Fitting a minibinder to a MULE transposase domain

Exposed strand edges need hydrogen-bond partners, while the greasy side chains beside them need shelter from water. This site on a MULE transposase domain-containing protein from Bdelloidea posed both problems, with charged residues to accommodate as well. All structures and shifts in binding were computed, and none was checked by experiment.

Target sequence: MVRTRGHIVPCVIALLPGRSATIYKRLFQLLDQEAADLHMTFEPKLITSDFESGLIKAVKHHFPMSRHVGRFFHFTQSVHRKIQQLGLSVEYKNNEETRSLCQQLMALGLLPRGKVLPAFEHLTEAQLESLEDVFDYFEDFWTETTLIDLWNVSDLKIRTNNNAEGK

Starting 75-residue minibinder: GTFKNVSLHIFRRKYKDDDGDEVVVVVVVVHFQDVDDDDEEMVRLFREKARRLVRENMEEMRENGYNVDAPSYRV

Predicted starting complex, target first:
């Protein structure tokens, strides 16, 4: 359950088996139809979701003017899981410099969009030898494969986006 | 008219079907924020239509062997 400022009226509207772009596009067409039946236009300002390629494609096609962002908590958890997968959990807990650099990687999503890559490059120059695999992962996946706009949340003023996963 | 200040929240939920197999469904939640008096009735009608669609989809899933509770939402 996401809680936003003001009078909130939540409504669950779908249970979808599958995660293809086609299924999401059909869902969005149904939303348009339900609104049109009431002589209303459905124009969401914000769409939040997990990082799924089929959904990203469908949102870009159907709601190109909406701000689409992945859930920031999932971004930070993905980085944290990768640190664990690379065998760095003990170092992360016990070494303040290691922890600080990793937390600064996660914090890149909070910087103004134009500063994200310069800050990443600065962190890369300051990195520890033990973190080379973490920085390679971050560069490959979050700066080169994944659109930074999907995990950069600096343009959002919503204090409640971290609550989205709490249902 | 236009539904104002609307956001979509889309996430996955897991549950088991009648055969014990894990099923992943996508849940879509629509939030209407700052609904004024002029729009209250349209939002209410939209919610009623959506609840009907959810019930129909749940019924279809059950007919296909999924053991699915109604989404615990909220209308």
């Amino acid at each position: 359950m996401v809680r936003t400022r003001g009078h909130i009226v939540p409504c669950v509207i779908a249970l979808l088996p599958g995660r293809s772009a086609t299924i999401y596009k059909r869902l969005f067409q149904l939303l348009d139809q339900e609104a049109a039946d009431l002589h209303m236009t459905f124009e969401p300002k914000l769409i939040t979701s997990d990082f799924e390629s089929g959904l990203i494609k469908a949102v870009k096609h159907h709601f190109p003017m909406s701000r689409h962002v992945g859930r920031f908590f999932h971004f930070t958890q993905s980085v944290h899981r990768k640190i664990q997968q690379l065998g760095l959990s003990v170092e992360y807990k016990n070494n303040e410099e290691t922890r600080s650099l990793c937390q600064q990687l996660m914090a890149l999503g909070l910087l103004p969009r134009g500063k994200v890559l310069p800050a990443f490059e600065h962190l890369t120059e300051a990195q520890l030898e033990s973190l080379e695999d973490v920085f390679d992962y971050f560069e490959d996946f979050w700066t080169e494969t994944t659109l930074i706009d999907l995990w950069n949340v600096s343009d959002l003023k919503i204090r409640t986006n971290n609550n989205a996963e709490g249902k | 008219g236009t539904f104002k200040n609307v956001s979509l929240h889309i996430f996955r939920r897991k549950y088991k079907d009648d055969d014990g197999d894990e099923v992943v469904v996508v849940v879509v939640v629509v939030h209407f924020q700052d609904v004024d008096d002029d729009d209250e009735e349209m939002v209410r009608l939209f919610r009623e239509k959506a609840r009907r669609l959810v019930r129909e989809n749940m019924e279809e899933m059950r007919e296909n062997g999924y053991n699915v509770d109604a989404p615990s939402y909220r209308v």

Each mutant was made from the best binder so far, called the parent.

The first mutant combined p.Phe3Met, p.Phe32Tyr, p.Met58Leu and p.Tyr73Ile, at positions touching target Ala35 and Met40, Val9, Leu15, and Val12, respectively. In this binder, the edits reduced predicted binding. Met3 still reached target Met40, but Tyr32 lost the backbone bond to Val9, and the other two largely disengaged. Any of those losses might have been responsible.

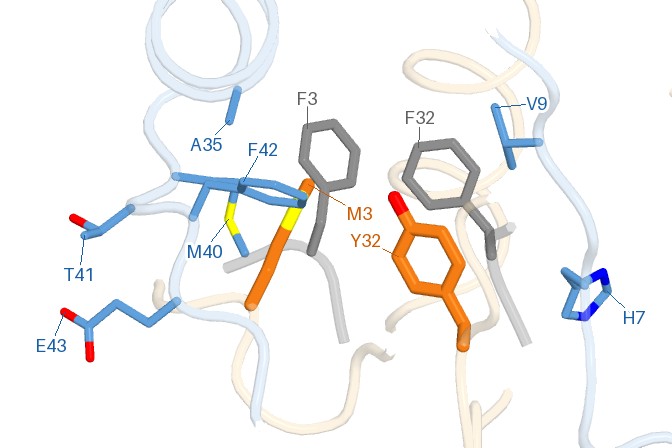
Binder p.Phe3Met and p.Phe32Tyr with target Val9, Ala35 and Met40, showing old side chains in gray, new in orange and the target in blue. In every panel, a dashed line is a polar contact in that particular model; the text goes by what most predictions agree on, which may be fewer bonds.

Next, p.Phe11Tyr changed a residue without a stable partner, and p.Phe46His one resting against target Glu34, Ala35 and Leu38. The direction of predicted binding was sharply downward. No reliable complex emerged, perhaps because polar histidine suited that largely nonpolar patch poorly.

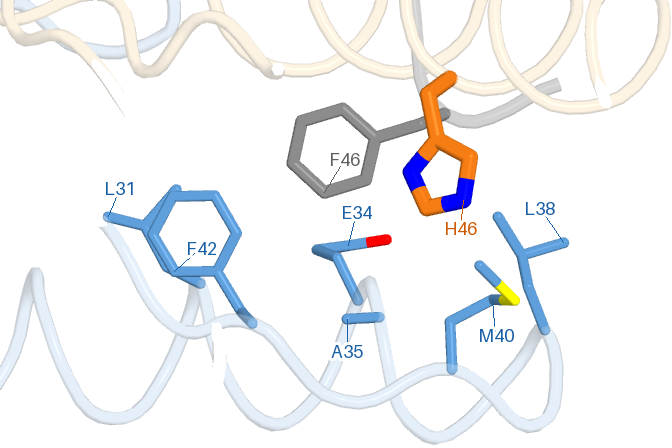
Binder p.Phe46His, overlaid on the parent's pose, with target Glu34, Ala35 and Leu38.

In the binder's helix, p.Val43Glu altered an unengaged position and p.Leu45Tyr a neighbour of target Leu38. The model indicated impaired binding. Tyr45 kept that contact and Glu43 only grazed target His7, leaving no clear explanation.

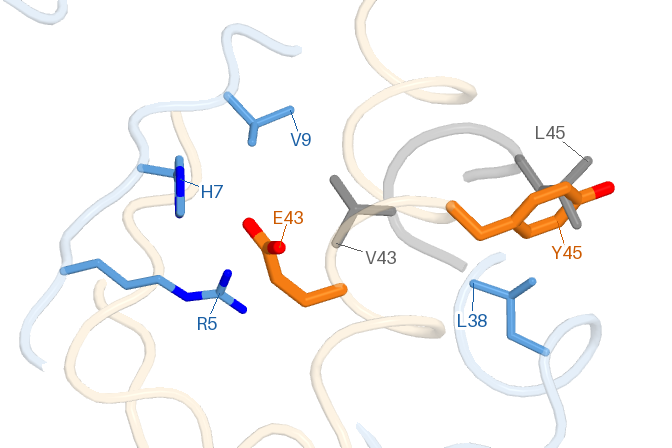
Binder p.Val43Glu and p.Leu45Tyr with target His7 and Leu38.

The strand edits p.Arg13Tyr, p.Val26Phe, p.Val27Ile and p.His31Tyr came together. Val26 had met target Leu16 and Tyr24, and His31 target Ile8 and Pro10; the others made glancing contacts. According to the prediction, this mutant bound about as well as the parent. Phe26 reached target Gly18 and Tyr31 added Thr146 and Leu150, but losses elsewhere may have offset this.

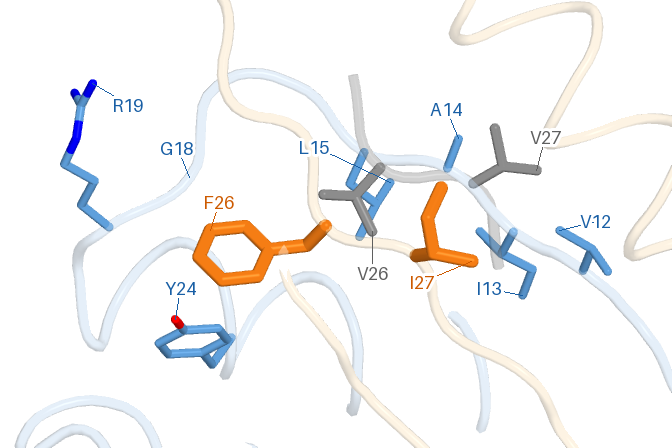
Binder p.Val26Phe and p.Val27Ile with target Leu15, Gly18 and Tyr24.

The single edit p.Phe32Leu changed a residue whose backbone bonded to target Val9. Applied to this binder, it yielded far looser predicted binding. The mutant could not be placed reliably, suggesting that the ring helped support the strand pairing.

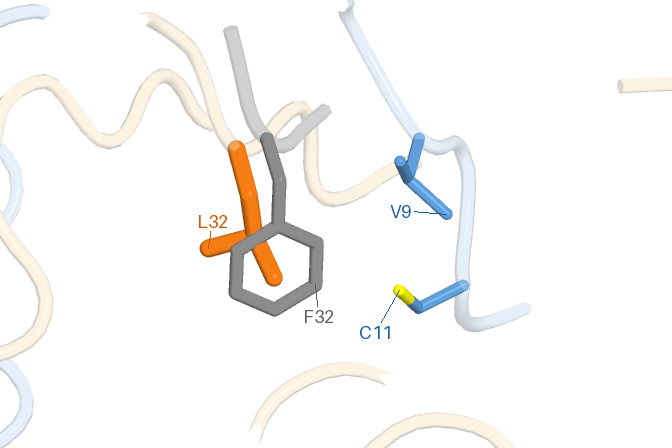
Binder p.Phe32Leu with target Val9 and Cys11.

With p.His31Lys and p.Asp34Ser, the affected contacts were to target Ile8 and Pro10 and, faintly, the Arg5 to His7 loop. These edits left predicted binding essentially unaltered. The pose shifted, Lys31 retained both partners, and Ser34 made a backbone bond to target Gly6. Position 31 apparently did not need a ring.

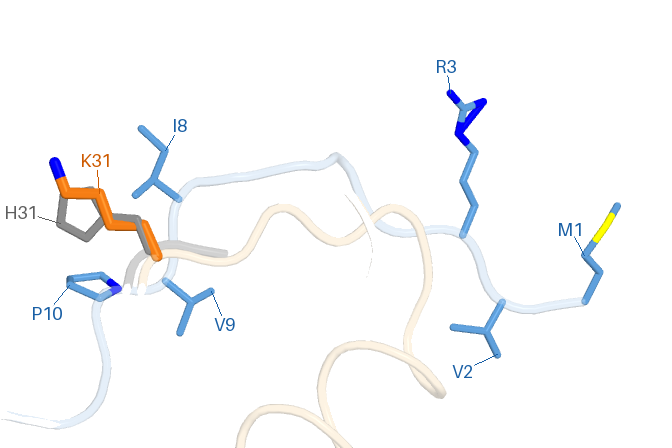
Binder p.His31Lys with target Ile8 and Pro10.

Still on the starting design, p.Phe11Arg replaced a ring with no lasting target contact. Predicted binding moved upward, and this mutant became the parent. Arg11 lay against target Arg71, and binder Gly1 gained a backbone bond to His39. Neighbouring positive charges should repel, so the local contact did not explain the gain.

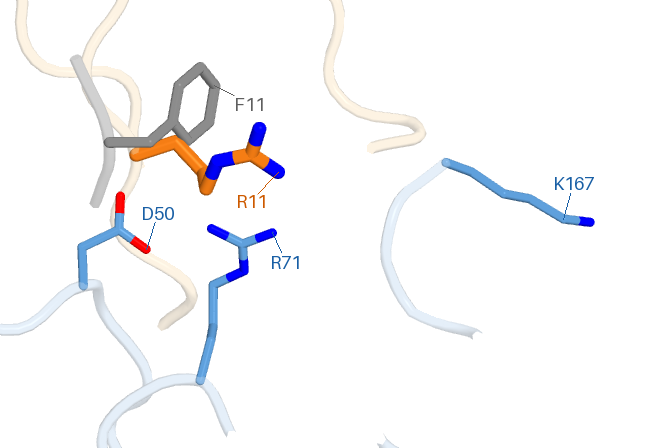
Binder p.Phe11Arg with target Asp50, Arg71 and Lys167.

Then came p.His9Asp and p.Val27Thr, where His9 had hydrogen-bonded to target Thr48 and Val27 had brushed Val12. The model reported improved binding, and both edits were carried forward. Asp9 kept the hydrogen bond and formed a salt bridge with target Arg71, while Thr27 stayed peripheral. Charge pairing was a plausible reason, though neither edit was tested alone.

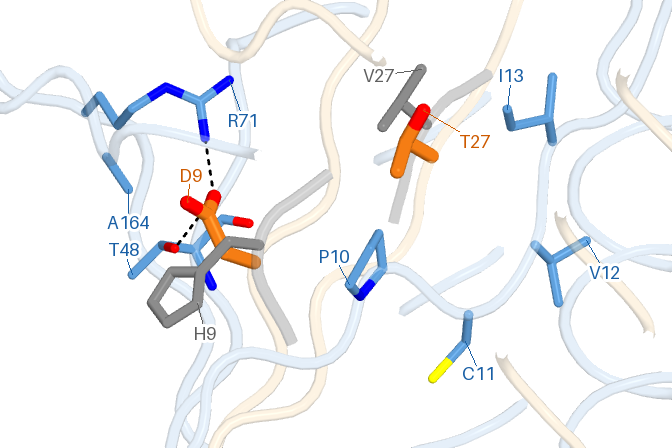
Binder p.His9Asp and p.Val27Thr with target Val12, Thr48 and Arg71.

The edits p.Phe46Leu and p.Val54Phe changed neighbours of target Cys11, with Phe46 also meeting Glu34, Ala35, Leu38 and Phe42. This mutant was predicted to bind much like the parent, which was retained. Leu46 held target Glu34, Leu38 and Phe42, and Phe54 met Val12 and Ala14. Leucine seemed to supply enough nonpolar bulk in this combination.

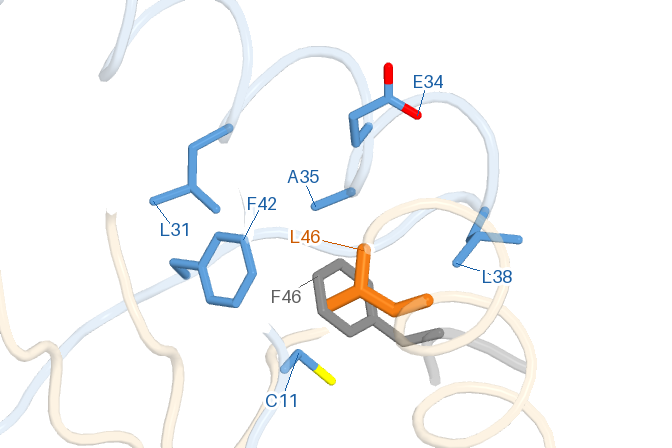
Binder p.Phe46Leu with target Glu34, Leu38 and Phe42.

Another mutant carried p.Asp34Tyr, p.Ala50Arg, p.Leu53Met and p.Tyr73Ser. Asp34 had touched target Arg3, and Leu53 target Glu34, while the others made little or no contact. The set yielded a looser binder in the model. Arg50 formed a salt bridge with target Glu34, but Met53 disengaged and binder Lys49 left Leu38. The long arginine may have displaced useful packing.

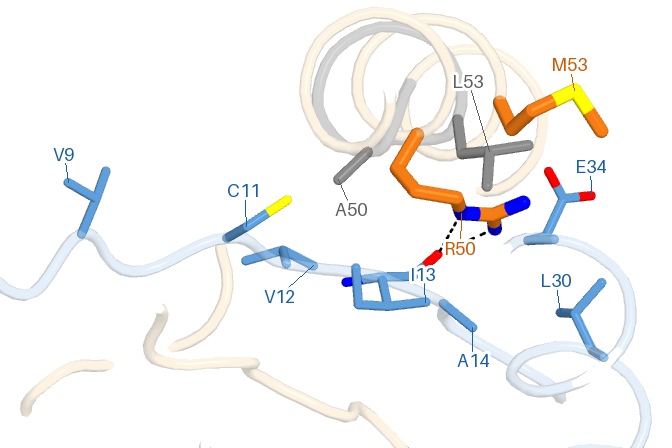
Binder p.Ala50Arg and p.Leu53Met with target Ile13 and Glu34.

Next were p.Leu8Asp, p.Arg11Asn, p.Lys49Glu and p.Val54His. Leu8 had nestled among target Leu31, Pro44, Ile47 and Phe63, and Lys49 had paired with target Glu34 and Asp37; Arg11 and Val54 lay by Arg71 and Cys11. In this binder, the edits greatly reduced predicted binding. No dependable arrangement was found, plausibly because carboxylates now faced both a greasy pocket and an acidic patch.

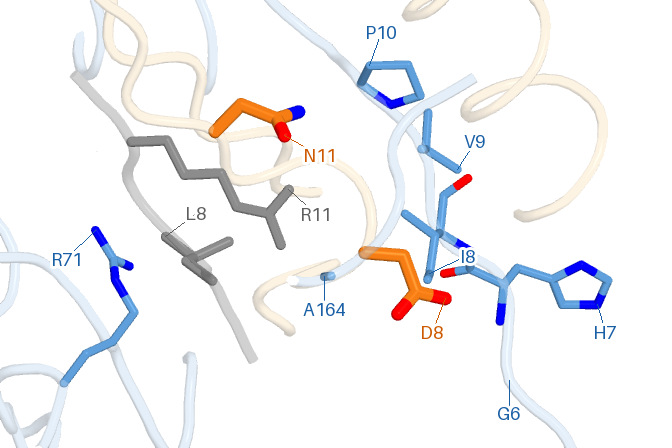
Binder p.Leu8Asp and p.Arg11Asn, overlaid on the parent's pose, with target Ile8, Val9 and Arg71.

The edits p.Phe3Leu, p.Leu8Pro, p.Val28Tyr and p.Met42Leu followed. Phe3 and Met42 had flanked target Met40, Val28 had touched target Leu27, and Leu8 had made backbone bonds to target Leu46 and Thr48. Predicted binding went steeply downward. The binding geometry was unresolved; proline, lacking an amide hydrogen, may have broken the strand pairing.

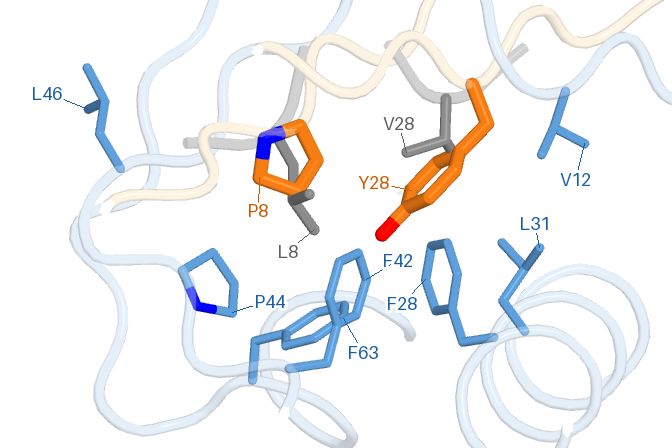
Binder p.Leu8Pro and p.Val28Tyr with target Phe28, Leu31 and Leu46.

In the mutant with p.Asp34Ser, p.Arg47Tyr, p.Arg52Lys and p.Val54Ile, Arg52 had lacked a partner, while the others had met target Arg3, Val9 and Cys11, respectively. The model returned impaired binding. Tyr47 stayed on target Val9, but Ser34 and Lys52 made no lasting contact and Ile54 merely skimmed Val12. Thinner packing was a possible cause.

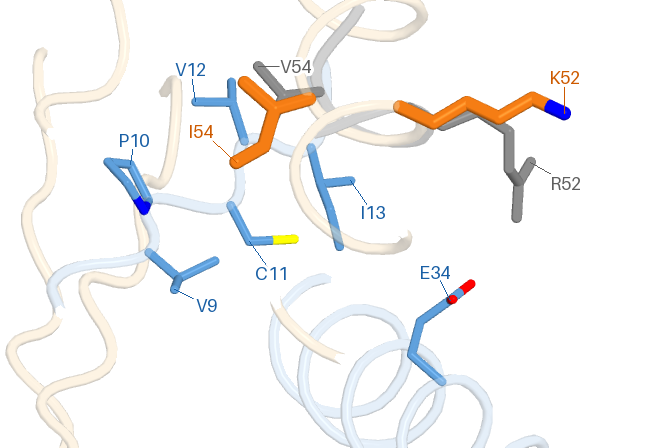
Binder p.Val54Ile and p.Arg52Lys with target Cys11, Val12 and Glu34.

The edits p.Val28Ala, p.Met42Tyr, p.Leu45Lys and p.Met61Leu changed the partners of target Leu27, Met40, Leu38 and Leu15, respectively. According to the prediction, this mutant bound better than the parent, which it replaced. Those contacts all survived, Ala28 made backbone bonds to target Ile13 and Ala14, and Leu61 added Pro17. A smaller residue at 28 may have let the strands close up, though its contribution was not isolated.

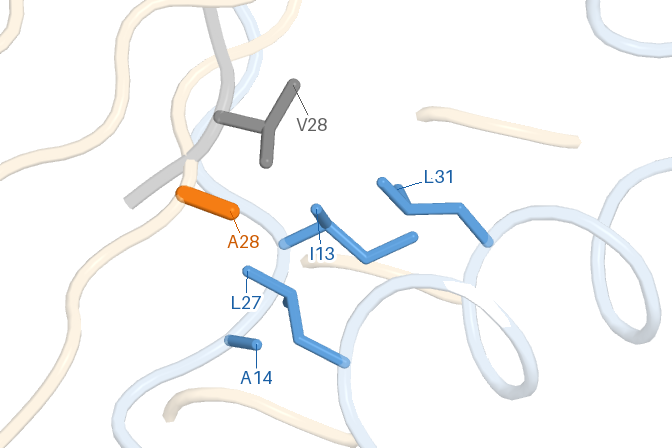
Binder p.Val28Ala with target Ile13, Ala14 and Leu27.

Then p.Leu8Phe, p.Arg12Met, p.Val29Ala and p.Phe46Val were combined. Leu8 had touched target Leu31 and Ile47, Arg12 had bonded to target Tyr24 and Asp50, Val29 had met target Val12, and Phe46 had spanned the target's strand and helix. The edits yielded a far looser predicted binder. No credible complex formed, perhaps through crowding at 8, a lost salt bridge at 12 or underfilling at 46.

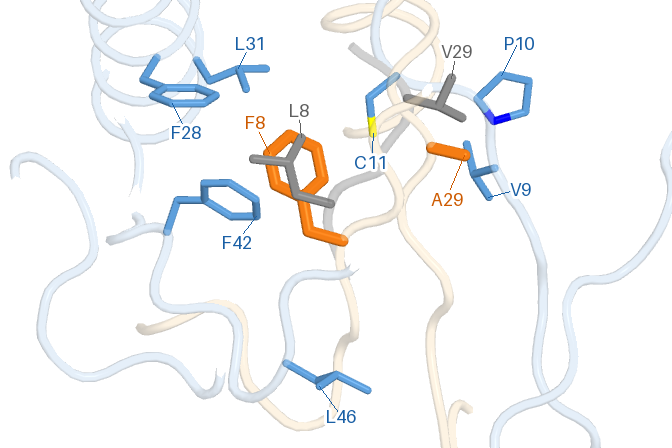
Binder p.Leu8Phe and p.Val29Ala with target Cys11, Phe28 and Leu31.

The pair p.Gln33Glu and p.Tyr73Phe altered a faint contact with target His7 and Ile8 and a ring lying along Pro10 to Val12. Predicted binding was little changed, and the parent stayed. Glu33 met target Ile8 and Phe73 kept Pro10 and Val12, suggesting that the hydroxyl was dispensable.

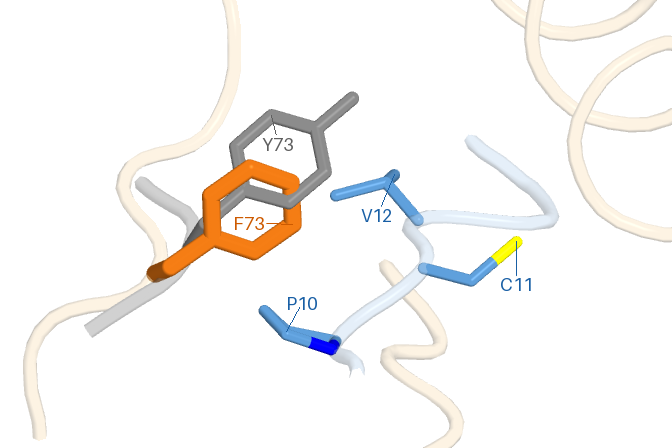
Binder p.Tyr73Phe with target Pro10, Cys11 and Val12.

The edit p.Phe32Leu recurred alongside p.Pro71Leu. Phe32 had bonded to target Val9 and leaned on Cys11, while Pro71 had covered target Val12 and Leu15. The predicted direction was strongly downward. Leu32 kept the backbone bond but lost Cys11, and Leu71 disengaged. Given the earlier single edit, the missing ring probably contributed.

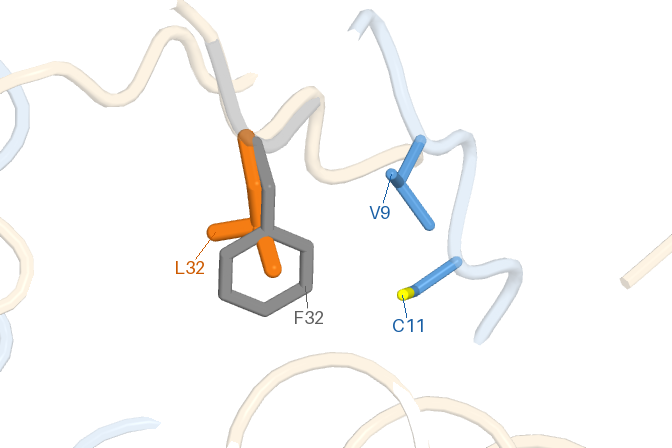
Binder p.Phe32Leu with target Val9 and Cys11.

The best design, predicted to bind far better than the start, carried p.His9Asp, p.Phe11Arg, p.Val27Thr, p.Val28Ala, p.Met42Tyr, p.Leu45Lys and p.Met61Leu.

Final sequence: GTFKNVSLDIRRRKYKDDDGDEVVVVTAVVHFQDVDDDDEEYVRKFREKARRLVRENMEELRENGYNVDAPSYRV

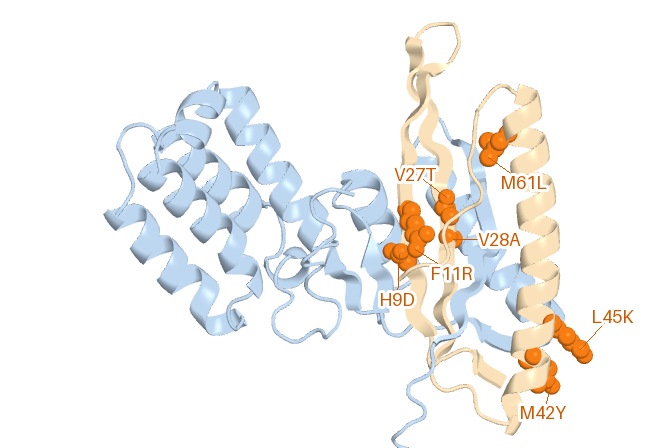
The whole final complex, with the target pale blue, the binder pale orange and side chains that differ from the start as orange spheres.

The predictions favored a binder that paired its backbone with both target edges, around Thr41 to Thr48 and Val9 to Gly18. Nonpolar binder side chains backed this pairing: Phe3, Leu8 and Ile10, phenylalanine at 32, and phenylalanine or possibly leucine at 46, with a small residue fitting at 28. Binder Asp9, Arg12 and Lys49 complemented target Arg71, Asp50 and the Glu34 and Asp37 patch, respectively, and arginine was preferred to phenylalanine at 11. The clearest thing to avoid was leucine at 32. Combined edits also argued, less directly, against charge, proline or extra bulk at 8, histidine or valine at 46, and an acid at 49.